The target was a DUF4242 domain-containing protein: MPRYVVERDLPDAGKLSSSDLQGISQKSCDVLEQLGPKVQWVESYVTDDKVYCVYISPDETLIRKHAELGEFPVTSIKEVKTIIDPTTAE

The starting binder was a nanobody, numbered sequentially along its chain: EVQLVESGGGLVQPGGSLRLSCAASLRAFSIYISGWYRQAPGKGRELVAGIGALGGRTGYADSVKGRFTISRDNAKNTLYLQMNSLRPEDTAVYYCAFSVMLDISSDPEKYRFWGQGTLVTVSS

All structures and binding outcomes here came from a structure prediction model, and none was measured in an experiment.

The first step, L54P, replaced a CDR2 leucine that lay against target Glu71, Phe72 and Pro73 and hydrogen-bonded to Glu71 through its backbone. Predicted affinity fell sharply. The binder could no longer be placed reliably, perhaps because proline lacks a backbone NH and restricts the loop's shape.

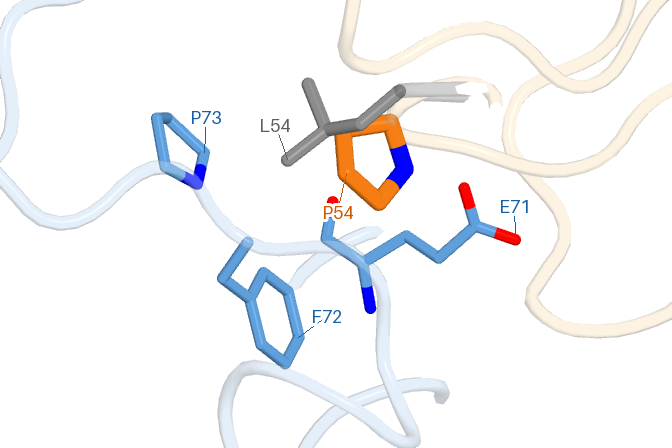
L54P overlaid on the earlier pose, with the old side chain gray, the new one orange, and target Glu71, Phe72 and Pro73 blue. Dashes in these pictures mark polar contacts in a single prediction; the discussion ignores those that don't recur across predictions.

L54Y+L102G changed the same leucine along with CDR3 Leu102, which rested on target Lys27 and Val31. The pair ranked far worse than the start. No dependable pose emerged. Tyrosine may have crowded its site, or glycine may have given up needed hydrophobic contact.

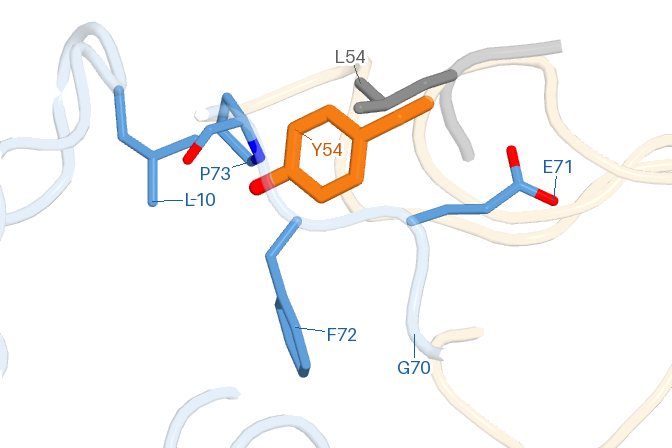
L54Y overlaid on the earlier pose, near target Leu10, Glu71, Phe72 and Pro73.

In G56L+V100R, the original glycine made a backbone hydrogen bond to target Glu71, and the valine covered target Gly23 and Ile24. The step was predicted to be strongly deleterious. Leu56 kept the bond and added contact with Glu71, while Arg100 turned to target Ser19 and Asp20. Its hydrogen bond and salt bridge there probably did not repay the lost nonpolar packing.

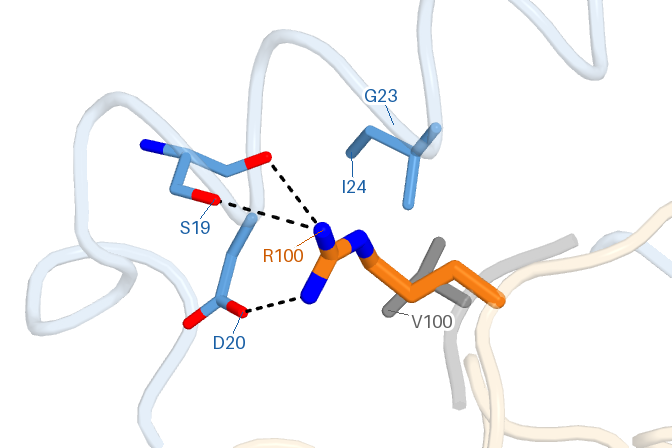
V100R with target Ser19, Asp20, Gly23 and Ile24.

L26G+R112S replaced a CDR1 leucine with no persistent target contact and a CDR3 arginine that hydrogen-bonded to target Ser19 and formed a salt bridge with Asp20. Predicted affinity decreased. Neither new residue engaged the target consistently. Losing the arginine's bonds was the likely cost, although glycine could also have loosened CDR1.

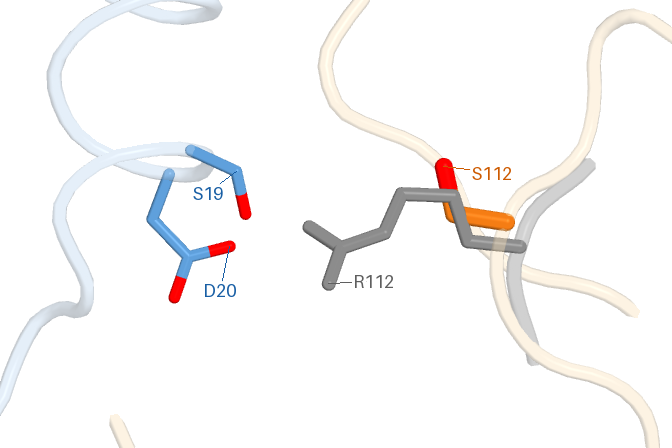
R112S with target Ser19 and Asp20.

G52K put lysine at a CDR2 position that only grazed target Glu71. It was predicted to impair binding severely. The model found no convincing arrangement for the complex, suggesting that a long side chain did not fit here, even with a charge complementary to the glutamate.

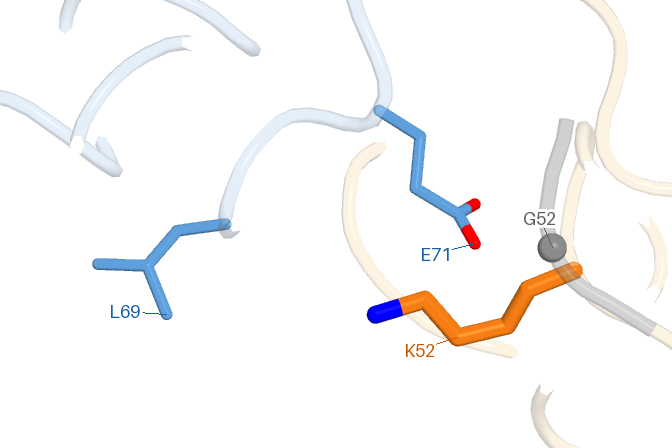
G52K beside target Leu69 and Glu71.

I31F altered a CDR1 isoleucine nestled against target Leu10, Leu16 and Ile24. The variant ranked far worse than the start, which remained the running best. The ring reached target Phe72 and Pro73 but left Leu16. Meanwhile binder Leu54 lost Phe72, and binder Gly55 lost its bond to target Glu71, so phenylalanine appeared to intrude on space used by CDR2.

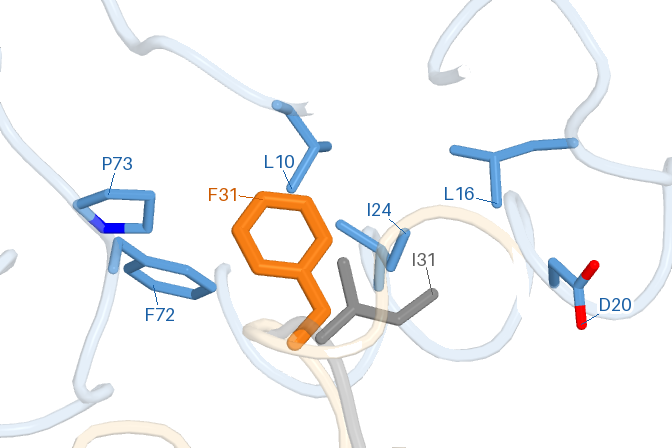
I31F among target Leu10, Leu16, Ile24, Phe72 and Pro73.

Y32F+G56Y changed a CDR1 tyrosine that hydrogen-bonded to target Asp20 and the glycine whose backbone bonded to target Glu71. Predicted affinity rose, and this became the running best. Phe32 only brushed Asp20, whereas Tyr56 kept the backbone bond and lay against target Glu68 and Glu71. The added surface at position 56 plausibly helped, though the step did not separate the two substitutions.

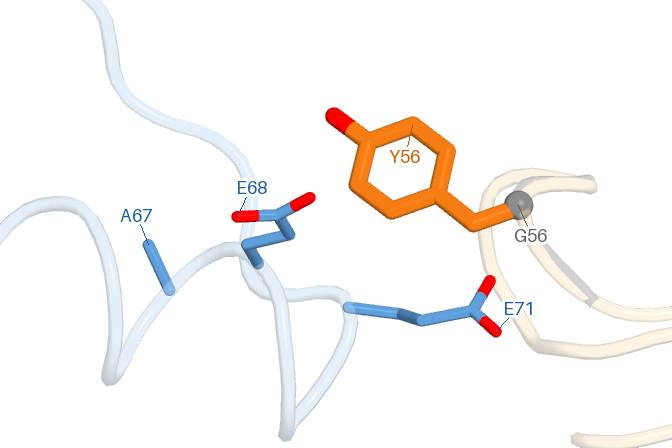
G56Y with target Ala67, Glu68 and Glu71.

Y56N then exchanged that ring on target Glu68 and Glu71 for a small amide. It ranked worse than the running best. Asn56 retained the Glu71 contacts but did not reach Glu68, and binder Ile31 lost a contact with target Asp20. This supported the idea that tyrosine's broad face was useful.

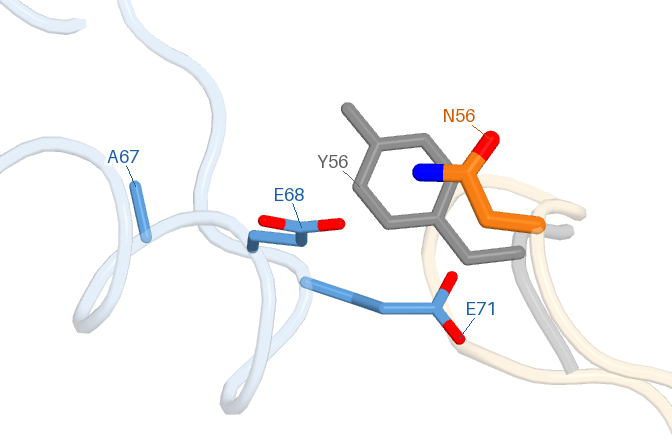
Y56N with target Ala67, Glu68 and Glu71.

A53L+R57Y involved two CDR2 residues with backbone hydrogen bonds to target Glu71. The arginine also formed a salt bridge with it and bonded to the backbone of target Glu68 and Leu69. Predicted affinity fell steeply. With no trustworthy pose, the cause stayed open: crowding at position 53 and loss of the charge pair were both plausible.

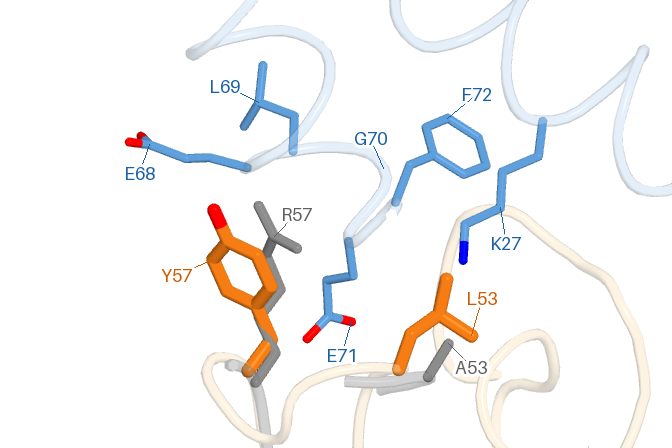
A53L+R57Y near target Lys27, Glu68, Leu69, Glu71 and Phe72.

L54I swapped the leucine on target Glu71, Phe72 and Pro73 for its isomer. The substitution was predicted to be deleterious. Ile54 held on to Glu71 but lost both rings, suggesting that side-chain shape mattered here as well as hydrophobicity.

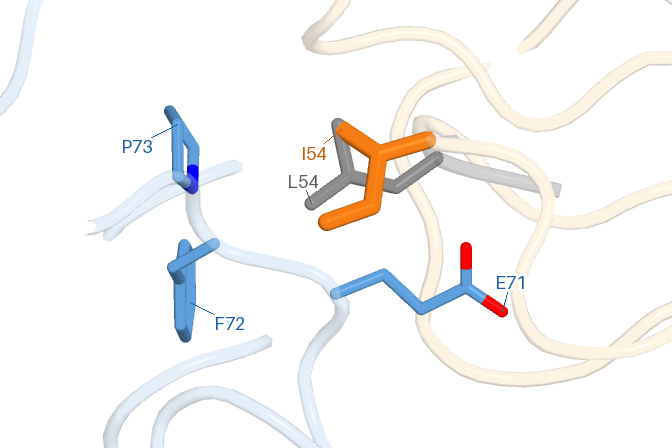
L54I with target Glu71, Phe72 and Pro73.

R27Y replaced a CDR1 arginine whose only partner was target Lys15. Predicted affinity increased, and Tyr27 was carried forward. It spread across target Asp12, Lys15, Leu16 and Asp20 and hydrogen-bonded to Asp20. Binder Arg112 gained a bond to target Ser17, while binder Ile31 lost touch with Asp20. Wider packing, and removal of a positive charge beside a lysine, probably explained the gain.

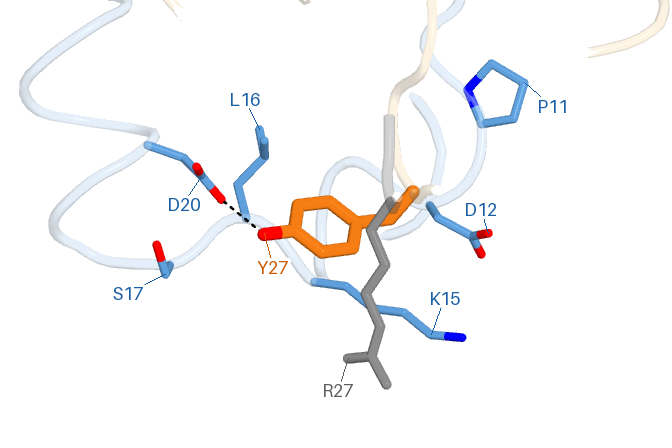
R27Y among target Asp12, Lys15, Leu16, Ser17 and Asp20.

Y27H+L102F changed that tyrosine, with its contacts from target Asp12 to Asp20, and the leucine on target Lys27 and Val31. The result ranked worse. His27 bonded to Asp12 and still touched Lys15, but missed Leu16 and Asp20. Phe102 shifted along the target helix to Asp30, Val31 and Gln34, and binder Arg57 lost its packing against target Glu71. Either the shorter reach at 27 or the shift at 102 could have been responsible.

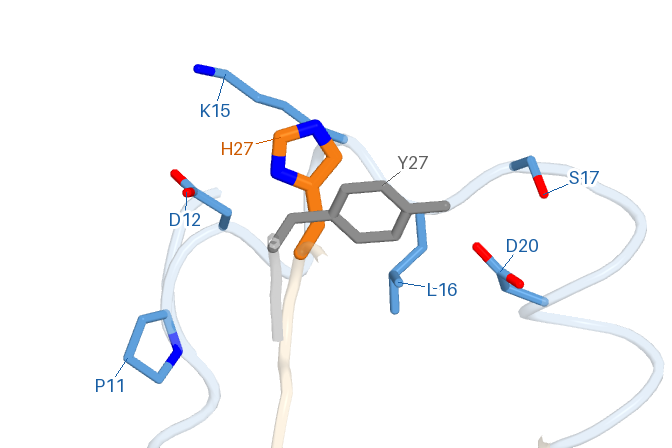
Y27H among target Asp12, Lys15, Leu16 and Asp20.

G52S added a small side chain where glycine had scarcely met target Glu71. It was predicted to impair binding. Ser52 made its own hydrogen bond to Glu71, but binder Tyr56 lost its backbone bond to that residue, and binder Leu54 came away from target Phe72 and Pro73. The new bond seemed to come at the expense of the surrounding loop's fit.

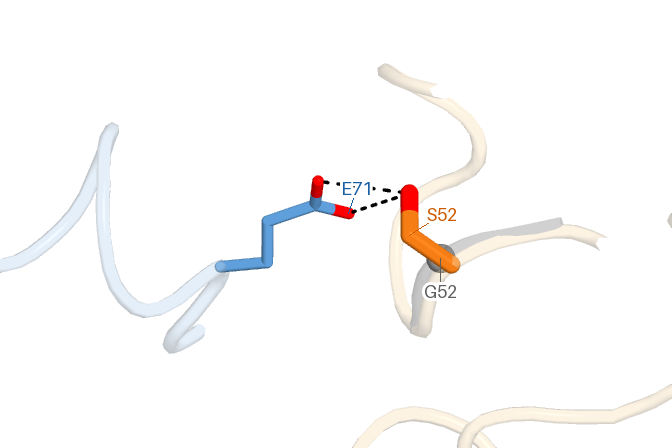
G52S beside target Glu71.

L54V+R57S shortened the leucine on target Glu71, Phe72 and Pro73 and the arginine that paired with Glu71 and bonded to the target's Leu69 backbone. Predicted affinity fell. Val54 kept the leucine's partners, and Ser57 hydrogen-bonded to Glu71, but the salt bridge and the Leu69 bond were gone. Binder Ala53 also lost its Glu71 bond, and binder Leu102 left target Lys27. The missing arginine was a likely cause, though valine could have contributed.

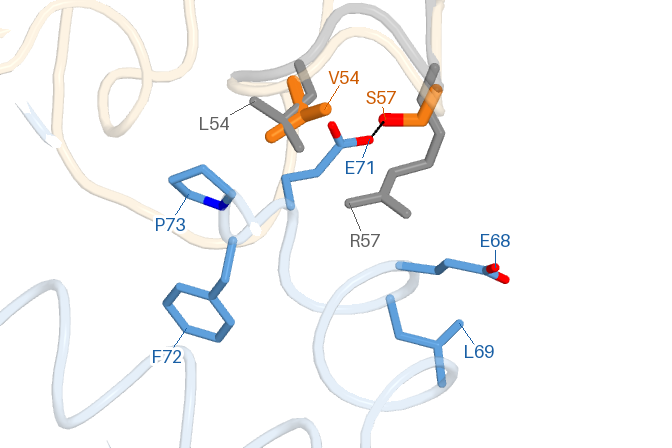
L54V+R57S with target Leu69, Glu71, Phe72 and Pro73.

F32W+V100I enlarged the phenylalanine that skimmed target Asp20 and the valine over target Gly23 and Ile24. The pair was predicted to improve binding and was kept. Trp32 settled against Asp20, and Ile100 added Asp20 to the valine's contacts, although binder Arg112 lost its bond to target Ser17. Fuller packing along this helix probably helped, through either substitution or both.

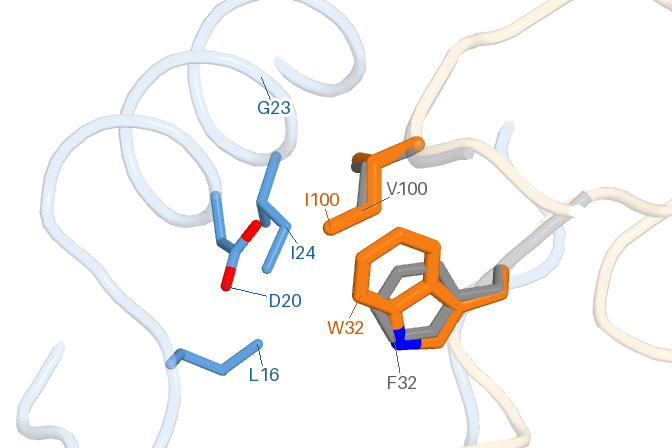
F32W+V100I with target Leu16, Asp20, Gly23 and Ile24.

S30H+I100S replaced a CDR1 serine in marginal contact with target Leu10, Glu71 and Pro73, and the isoleucine on target Asp20, Gly23 and Ile24. It ranked far worse than the running best. His30 met target Leu10 and Pro11, but Ser100 hardly reached the helix, and binder Leu54 lost target Pro73. As with arginine at position 100, lost hydrophobic packing was a likely cause, though neither substitution was tested alone.

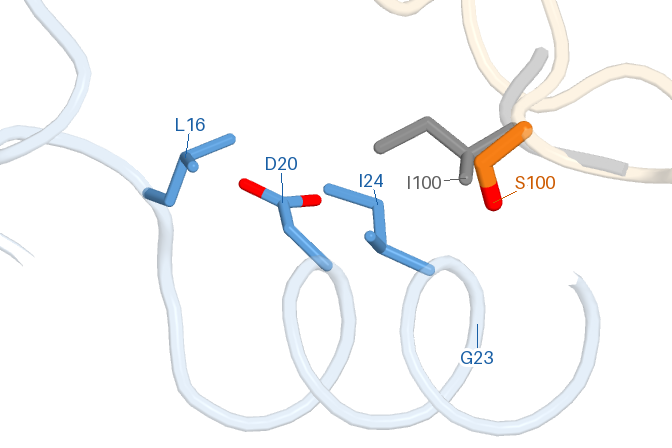
I100S with target Leu16, Asp20, Gly23 and Ile24.

The best design overall carried R27Y+Y32W+G56Y+V100I. It ranked far better than the start, and its interface was predicted with confidence.

Its sequence was: EVQLVESGGGLVQPGGSLRLSCAASLYAFSIWISGWYRQAPGKGRELVAGIGALGYRTGYADSVKGRFTISRDNAKNTLYLQMNSLRPEDTAVYYCAFSIMLDISSDPEKYRFWGQGTLVTVSS

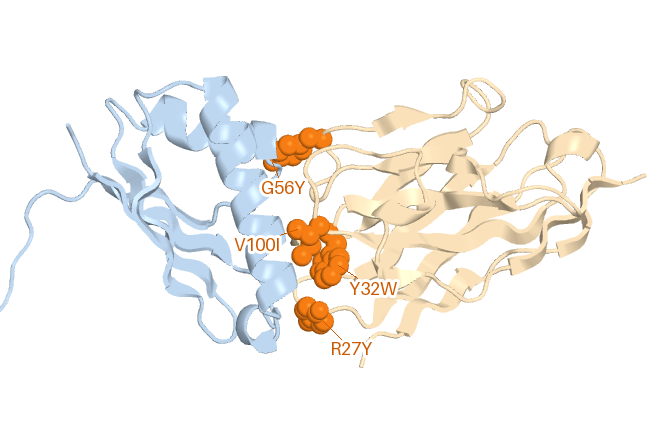
The final complex, with the target pale blue, the binder pale orange, and side chains that differ from the start as orange spheres.

The predictions favored a binder that held target Glu71 with backbone hydrogen bonds from CDR2 positions 53 to 57 and a salt bridge from Arg57. That loop did best with glycine at 52, leucine at 54 against target Phe72 and Pro73, and tyrosine at 56 reaching target Glu68. In CDR1, they favored tyrosine at 27, spanning target Asp12 to Asp20, and isoleucine at 31 against target Leu10 and Ile24. Binder Ala28, never varied, bonded to the backbone of target Pro11. On the evidence of paired substitutions, the target helix from Asp20 to Val31 was best matched by tryptophan at 32, aliphatic side chains at 100 and 102, and arginine at 112 to pair with Asp20.

The predictions disfavored adding a side chain at 52, replacing the leucine at 54, and putting phenylalanine at 31. Less directly, they argued against polar residues at 100 and against removing Arg57 or Arg112 from the binder. New hydrogen bonds did not raise predicted affinity when they came with the loss of the packing on target Ile24 or Phe72.